# Mutating a minibinder against AP-4-A phosphorylase

The target, AP-4-A phosphorylase from the Terrabacteria group: MRGGRGARSQPEDIVLQNDKVTAFVALGWWPNNPGHVLVVPNPRYENLYDLPLEYGAAVHAASREVALAMKAVHGCHGVSTRQHNEPAGFQEVWHYHLHVFPRWEGDDLYLLSPYRRDTTLEERLPYARKLREFLSRKR

The starting 66-residue minibinder: MLTKEEELEEMKDEYRERIAKMPPPDSPVTKEFFEASEENRELFEEIMDLSDELGLDPWDQIRELF

A model of the two together, with the target as the first chain:
């Protein structure tokens, strides 16, 4: 275990990766939306305005595949996406990232915004494995 | 005396601690919030600069900051 802060995101969290983008199970979870995924461009692009259109298309394509995988393997009723830009937009990490959240009736994702917690790799692995296995078969 | 690799790890730990202290989405956007956010952005850039100096894969370093 690393001292002081708990687990960091690990390569085992990756569920999809190609030459332009990587999708991985996020370290920080909200209480009722376990296993949500971040889709990011591989090169450094800070925000929406900085992201070249070809990378935007690649992010969108990956997010679609991730959303379909979540519906299939997590049984969520729907999916929400979210992306933040600049301080007023609540950007916390200064690399473009699109959240893909599995959603259920009554999960209160936005009402529970203060209750994000960091997770362990042990908690994340079942979610990452299911998504990764599904996504690898579709290719 | 810390090596540059150890300095990088301390900077990443500091970054994640700062993010954990930021108000959640839908909080008031105050002057203090803007200042903290800009300081965090500066630290992110310092982390990436040191990572580049060390020849590390940018994606591996960025992933650890999420």
């Amino acid at each position: 275990m690393r001292g002081g802060r708990g687990a960091r995101s690990q390569p085992e969290d990756i569920v999809l990766q190609n030459d332009k983008v990587t999708a991985f199970v996020a370290l920080g979870w909200w209480p009722n939306n376990p296993g949500h995924v971040l889709v990011v461009p591989n090169p450094r692009y800070e925000n929406l305005y900085d992201l070249p259109l070809e990378y935007g298309a690649a992010v969108h394509a990956a997010s679609r595949e991730v959303a379909l995988a979540m519906k299939a393997v997590h049984g969520c009723h729907g999916v929400s996406t979210r992306q933040h830009n600049e301080p007023a937009g609540f950007q916390e990490v200064w690399h473009y990232h699109l959240h893909v959240f599995p959603r259920w009736e009554g999960d209160d994702l936005y009402l529970l915004s203060p209750y994000r917690r960091d997770t362990t790799l042990e908690e994340r692995l079942p979610y990452a494995r299911k998504l990764r296995e599904f996504l690898s078969r579709k290719r | 005396m810390l090596t540059k690799e150890e300095e990088l790890e301390e900077m990443k730990d500091e970054y994640r601690e700062r993010i954990a202290k930021m108000p959640p989405p839908d909080s008031p956007v105050t002057k203090e919030f803007f200042e903290a956010s800009e300081e965090n952005r500066e630290l992110f850039e310092e982390i990436m600069d040191l990572s580049d100096e060390l020849g590390l894969d940018p994606w591996d370093q960025i992933r650890e900051l999420f």

The binder's first helix lies against target R8 and E92, and the following loop crosses target H84, F90 and S113. Helix 2 runs past target P87, W94 and R44. Helix 3 and the C-terminus meet a target surface that includes F24, L38, V40 and H95.

All structures and outcomes here are computed rather than measured, with each mutation's effect inferred from a modelled interface. Each trial starts from the parent sequence, the best design so far, and its mutations are kept only if they are predicted to improve binding. Residues belong to the binder unless marked as the target's.

## The loop and its neighboring helices

Problem 1. What happens when the loop takes P25I and V29S?

Solution. The pair is predicted to impair binding. P25 rests on target H84 and makes a backbone hydrogen bond to target S113, while I25 trades both for target F90. The small, polar S29 gives up valine's packing against target A88 and F90. Either loss could be responsible.

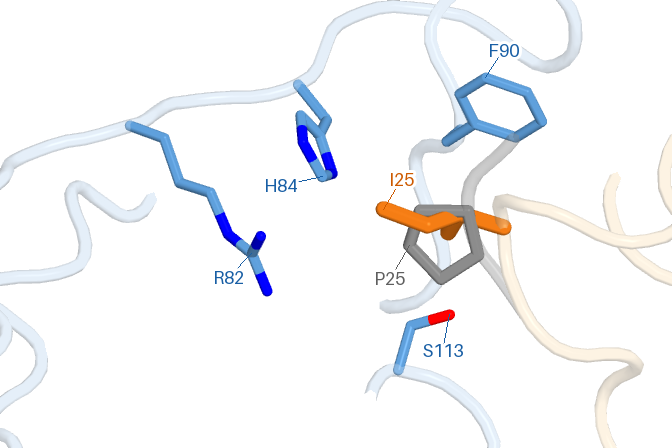
P25I beside target H84, F90 and S113, with the old side chain gray, the new one orange and target residues blue. Dashes in these pictures mark polar contacts in a single prediction; a bond that most other predictions lack is treated as absent in the text.

Problem 2. How do the loop mutations D26G and V29Q fare?

Solution. The modelled interface improves, and both join the parent sequence. Q29 keeps valine's contacts with target A88 and F90 and adds hydrogen bonds to the target backbone at P87 and A88. Position 26 only grazes the target either way. Glutamine's ability to pack while donating hydrogen bonds is a plausible cause, though glycine may also help the loop adjust.

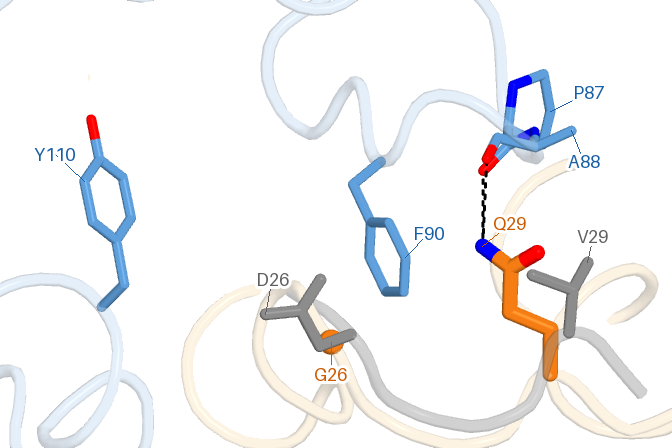
V29Q and D26G with target P87, A88, F90 and Y110.

Problem 3. What follows from F44W in helix 2 with I62A, E64M and L65E in helix 3?

Solution. Predicted binding is about the same. W44 extends its contact from target W94 to V93 and H95, and E65 reaches target V93 and R116. However, the short A62 loses target R44, and M64 drops a salt bridge to target R8. Gains and losses may cancel.

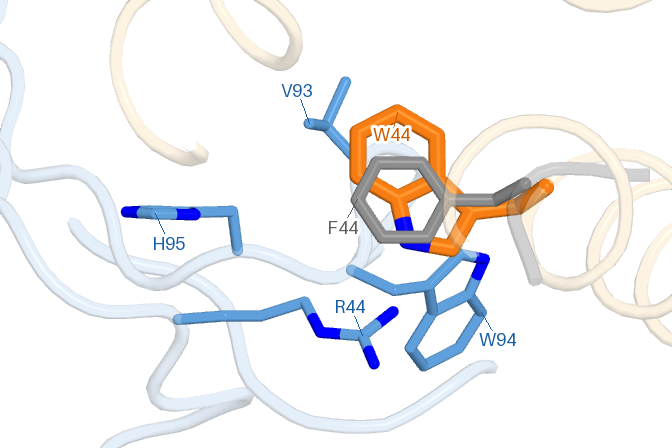
F44W near target V93, W94 and H95.

Problem 4. What is the effect of P25E in the loop, E45N in helix 2, and W59A and E64Q in helix 3?

Solution. The design is predicted to bind better, and all four are carried forward. E25 adds a salt bridge to target R82 and a hydrogen bond to target H84. N45 exchanges a salt bridge with target R44 for a hydrogen bond, removing a negative charge beside target E46. A59 touches target N42 in place of T22, F24 and V40, while Q64 holds target R8 by a hydrogen bond instead of a salt bridge. No single mutation can be credited.

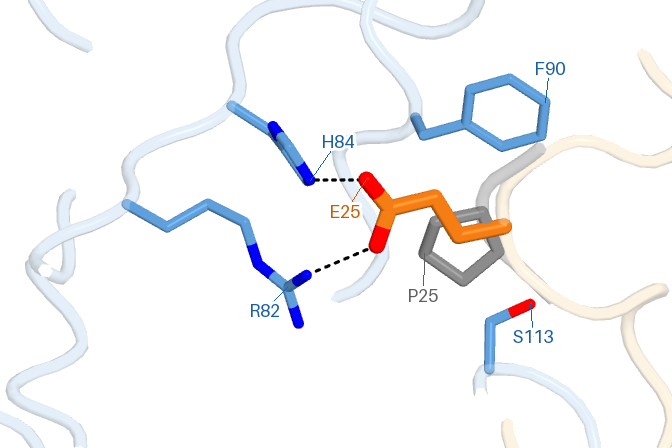
P25E among target R82, H84, F90 and S113.

Problem 5. How does the complex respond to R16K in helix 1, E25W in the loop, and N40D and R41I in helix 2?

Solution. The predicted effect is roughly neutral. Positions 16, 25 and 41 lose salt bridges to target D118, R82 and E46, respectively, and D40 makes no lasting contact. The broad ring of W25 lies against target R82, H84, F90, Y110 and S113, which may compensate.

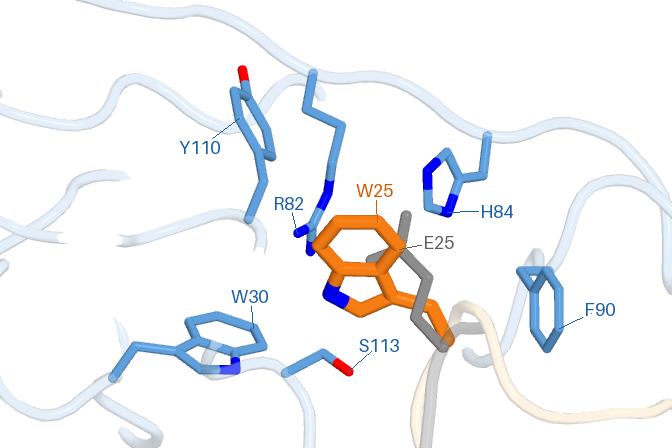
E25W with target R82, H84, F90, Y110 and S113.

Problem 6. What do two new charges, Q29R in the loop and N45D in helix 2, do?

Solution. They are predicted to destabilize the complex. R29 keeps target F90 but loses target A88 and the hydrogen bond to the target's P87 backbone. D45 forms a salt bridge with target R44, yet puts an acid back beside target E46. Poorer loop fit and repulsion are both plausible causes.

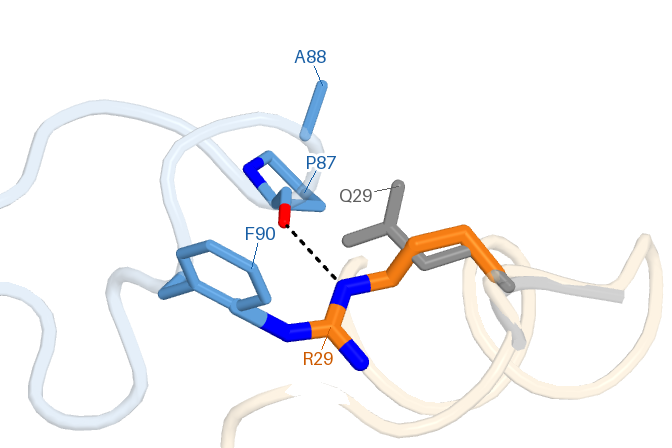
Q29R beside target P87, A88 and F90.

Problem 7. What results from I19V in helix 1, E25P in the loop, and F33Y and N45R in helix 2?

Solution. The modelled interface holds about level. V19 still meets target E92, and Y33 adds a hydrogen bond to the target's P87 backbone. P25 loses target R82 and H84, and R45 hardly reaches target R44. The polar side-chain contacts of E25 and N45 thus appear dispensable in this combination.

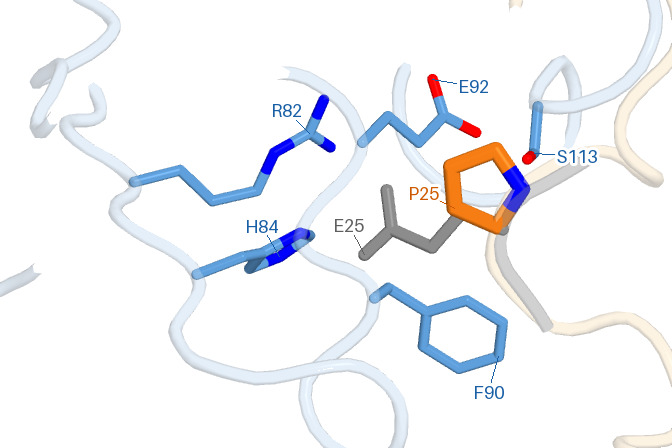
E25P near target R82, H84, F90 and S113.

## Aromatic contacts and their surroundings

Problem 8. What comes of Y15I in helix 1, S27N in the loop, F34I in helix 2 and the C-terminal F66D?

Solution. The design is predicted to bind far worse. F66 nestles among target F24, L38, V40, V93, H95 and H97. D66 retains only target F24, adding a hydrogen bond to the target's L27 backbone. I15 loses tyrosine's hydrogen bonds to the target backbone at E92 and W94, I34 loses target A88, and N27 stays peripheral. A charge at a largely hydrophobic pocket is probably costly, although this trial does not isolate it.

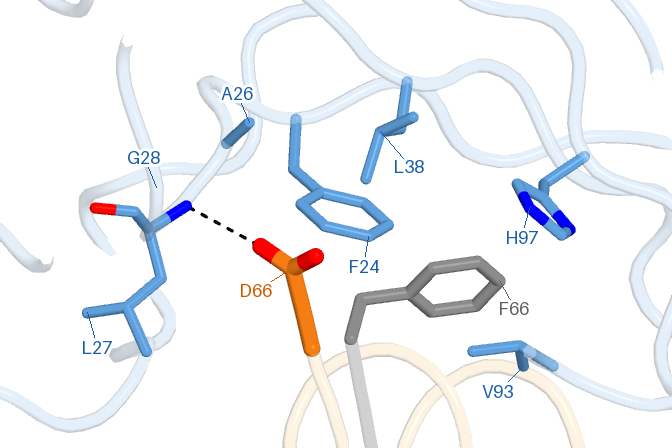
F66D with target F24, L27, L38, V93 and H97.

Problem 9. How do Y15W in helix 1 and E25S in the loop compare with the parent sequence?

Solution. Predicted binding hardly changes. W15 replaces tyrosine's hydrogen bonds with packing against target V93 and W94, suggesting that another aromatic ring can serve here. S25 loses target R82 and H84 but keeps target F90 and the backbone hydrogen bond to target S113.

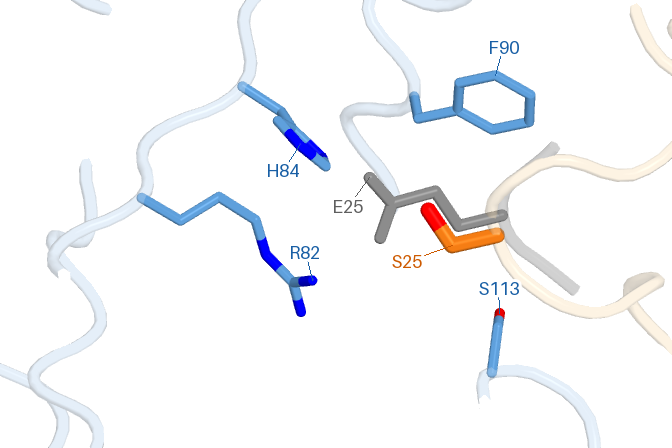
E25S beside target R82, H84, F90 and S113.

Problem 10. What happens with K21A in helix 1 and F33Y, A36D and E42K in helix 2?

Solution. The complex is predicted to be about as stable as before. Positions 21, 36 and 42 have no persistent target contact in either form. Y33 gains a hydrogen bond to the target's P87 backbone but loses target F90, perhaps an even trade.

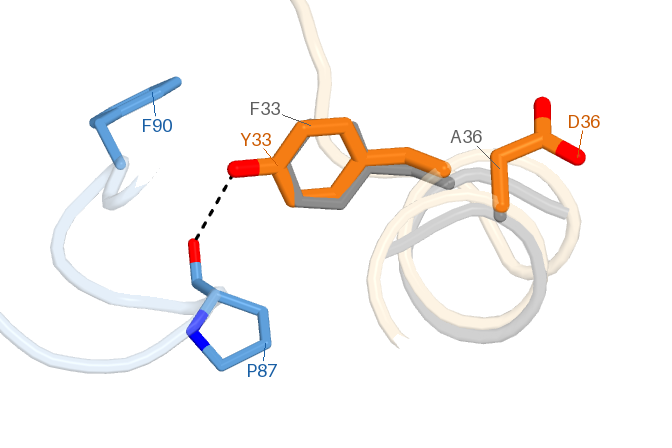
F33Y and A36D with target P87 and F90.

Problem 11. What is the effect of I19V, F34Y, D52E and P58E, spread over the three helices?

Solution. The design is predicted to bind about equally well. V19 preserves contact with target E92, and Y34 keeps a ring against target P87 and A88. E52 loses a salt bridge to target R44, while E58 gains a hydrogen bond to that residue's backbone, possibly offsetting the loss.

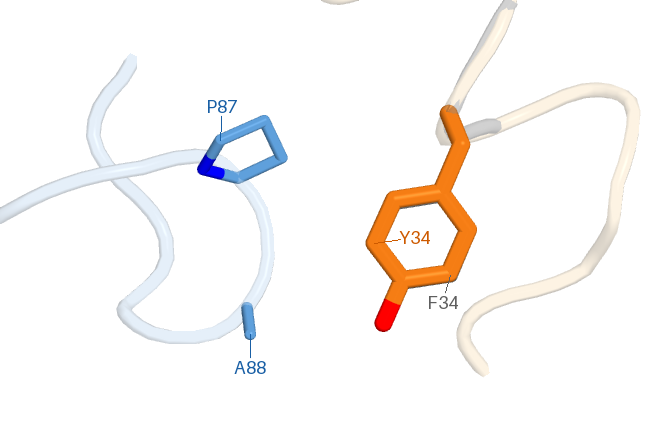
F34Y next to target P87 and A88.

Problem 12. What do P23N in the loop and F66Y at the C-terminus do?

Solution. The modelled interface deteriorates. Y66 keeps most of phenylalanine's packing and adds hydrogen bonds to target H95 and Y96. N23 bonds to the target backbone at S113 and P114, but E25 loses its hydrogen bonds to target H84 and S113. The new bonds may not repay a disturbed loop or the cost of burying a hydroxyl.

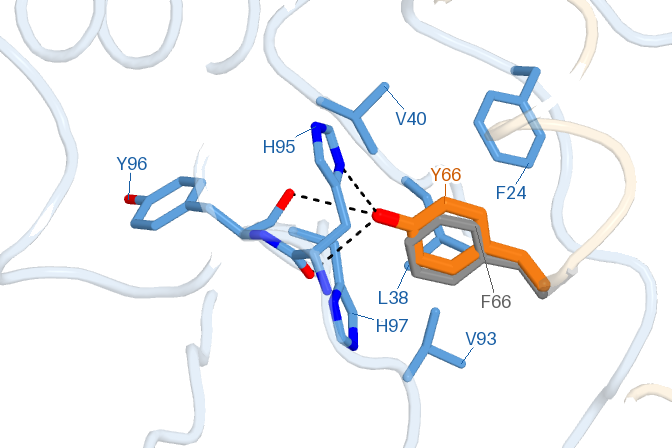
F66Y among target F24, L38, V40, H95 and Y96.

Problem 13. How does the binder fare with R16M, F34I, R41Y and I62F across its helices?

Solution. The predicted effect is negative. M16 loses arginine's bonds to target A7 and D118, and I34 only brushes target P87. Y41 replaces a salt bridge to target E46 with a hydrogen bond. The bulkier F62 leaves target R44 for V40 and N42. Any of these changes could contribute.

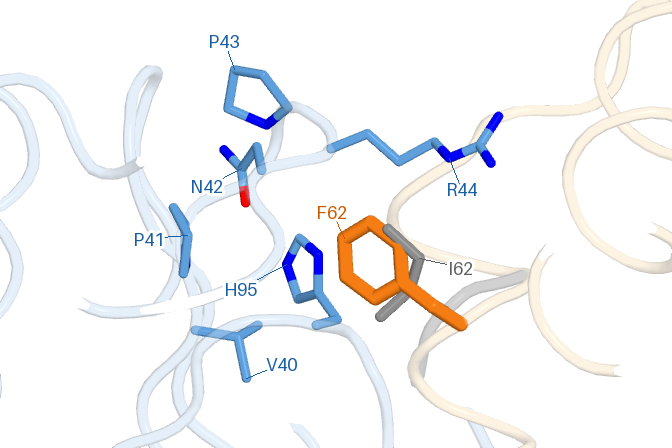
I62F near target V40, N42, R44 and H95.

Problem 14. What if helix 2 takes just F34V and R41L?

Solution. The pair is predicted to impair binding. V34 no longer reaches target P87 and A88, while L41 keeps target W94 but loses target E46. Since R41I loses the same salt bridge in the neutral trial 5, the missing ring at 34 is the likelier cause.

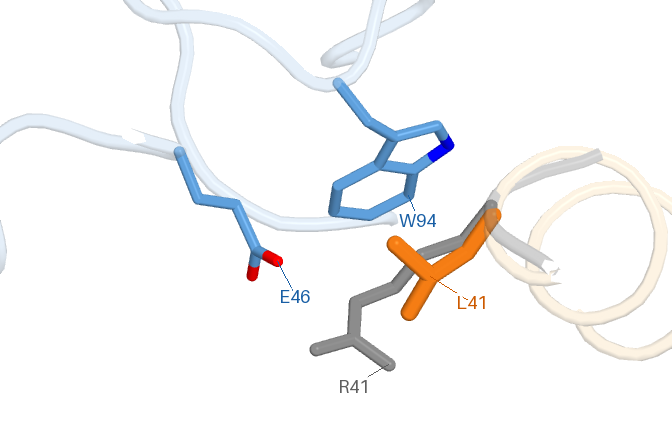
R41L beside target E46 and W94.

## Contacts near the target's N-terminus and along the binder's loop

Problem 15. What follows from Y15P in helix 1 and R63K in helix 3?

Solution. These mutations are predicted to destabilize the complex. P15 loses the hydrogen bonds to the target backbone at E92 and W94, and proline may distort the helix. K63 retains the positive charge but not arginine's hydrogen bonds to target S9 and Q10. Helix 1 also loses some contact with target R8.

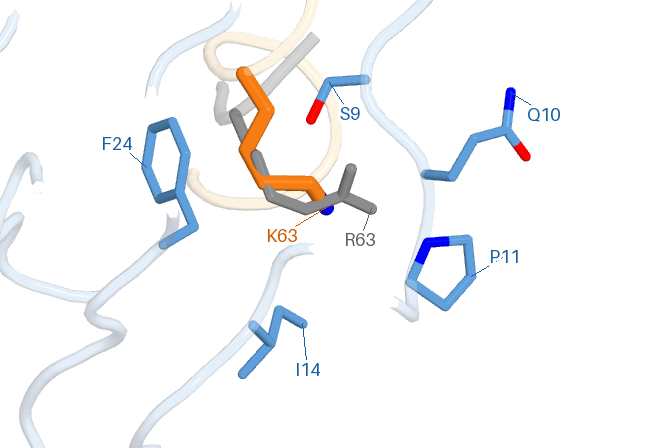
R63K with target S9, Q10, I14 and F24.

Problem 16. What is the effect of E9D and Y15W in helix 1, E25Q in the loop and R41K in helix 2?

Solution. Predicted binding stays about level. D9 and K41 preserve the salt bridges to target R8 and E46, respectively, and W15 again rests against target V93 and W94. Q25 loses target R82 but keeps hydrogen bonds to target H84 and S113. Similar chemistry seems to suffice.

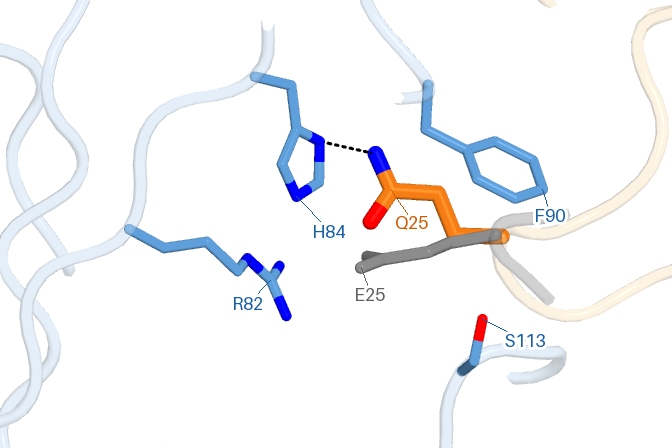
E25Q among target R82, H84, F90 and S113.

Problem 17. How do K12L and R16K in helix 1, E25K in the loop and D49L in helix 2 fare?

Solution. The design is predicted to bind worse. L12 leaves target R8, and K16 sits near that positive charge without arginine's bonds to target A7 and D118. K25 pairs with target E92 instead of R82 and loses the backbone hydrogen bond to target S113. L49 forfeits a salt bridge to target R44. These polar losses may add up.

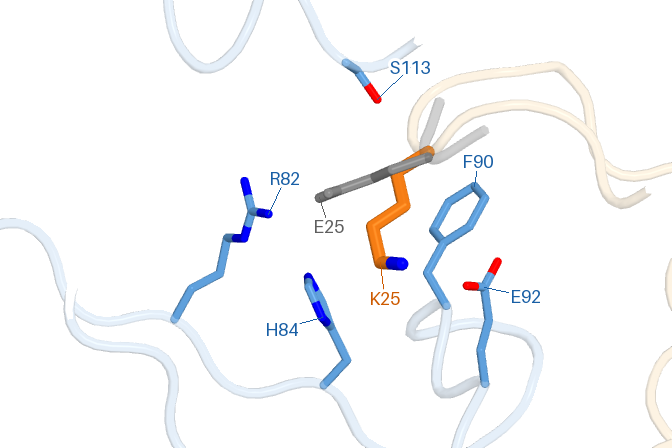
E25K near target R82, H84, E92 and S113.

Problem 18. What happens with E25P in the loop and E38M in helix 2?

Solution. The predicted effect is about neutral. P25 loses glutamate's polar side-chain bonds but keeps its packing against target H84 and F90 and the backbone bond to target S113. M38 newly touches target P87. Again, the salt bridge to target R82 looks optional.

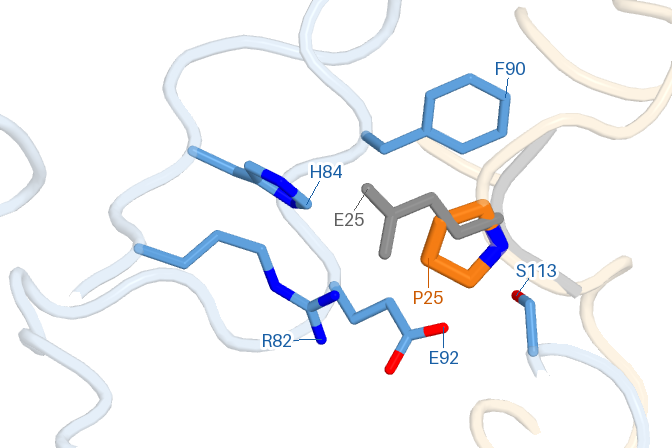
E25P with target R82, H84, F90 and S113.

Problem 19. What results from E25V in the loop and I62F in helix 3?

Solution. The modelled interface deteriorates. V25 keeps the same contacts as the tolerated proline of trial 18, which points toward F62. That ring leaves target R44 and meets target F24, V40, V93, H95 and H97, all partners of F66, so crowding is possible. Helix 1 also loses contacts with target R8.

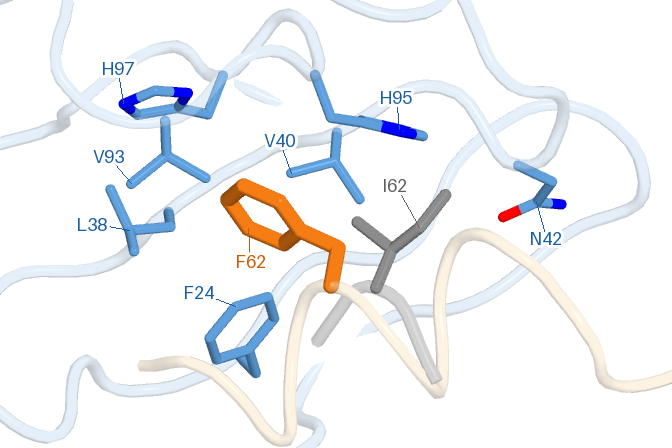
I62F among target F24, V40, V93, H95 and H97.

## The whole interface

The best design comes from trial 4. It carries P25E, D26G, V29Q, E45N, W59A and E64Q, has a confidently modelled interface, and is predicted to bind far better than the starting design.

Its sequence: MLTKEEELEEMKDEYRERIAKMPPEGSPQTKEFFEASEENRELFNEIMDLSDELGLDPADQIRQLF

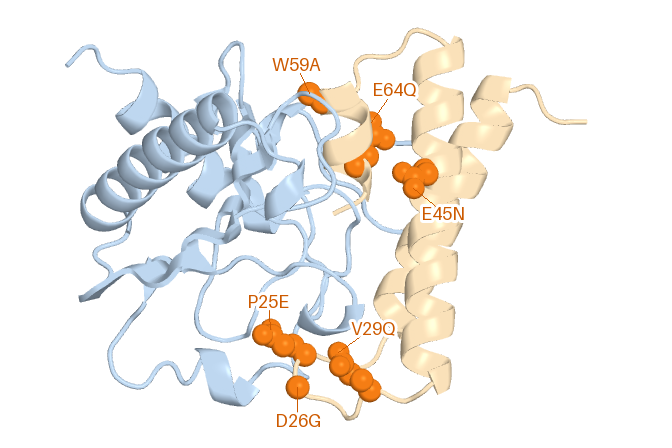
The final complex, with the target pale blue, the binder pale orange and side chains that differ from the start as orange spheres.

Because every trial combines mutations, the preferences of single positions remain inferences. The predictions favor phenylalanine at 66 for the pocket around target F24, L38 and V40, with isoleucine nearby at 62. They favor aromatic rings at 15, by target W94, and at 33 and 34, over target P87. For polar contacts, they favor glutamine at 29 and arginine at 63 to bond with the target backbone, a neutral residue at 45 near target R44 and E46, and acids elsewhere facing target R8 and R44.

Position 25 accepts varied side chains, and every tolerated variant keeps its backbone hydrogen bond to target S113. The choices to avoid, all found in designs predicted to bind worse, are aspartate or tyrosine at 66, phenylalanine at 62, isoleucine or valine at 34, isoleucine or proline at 15, isoleucine or lysine at 25, and serine or arginine at 29.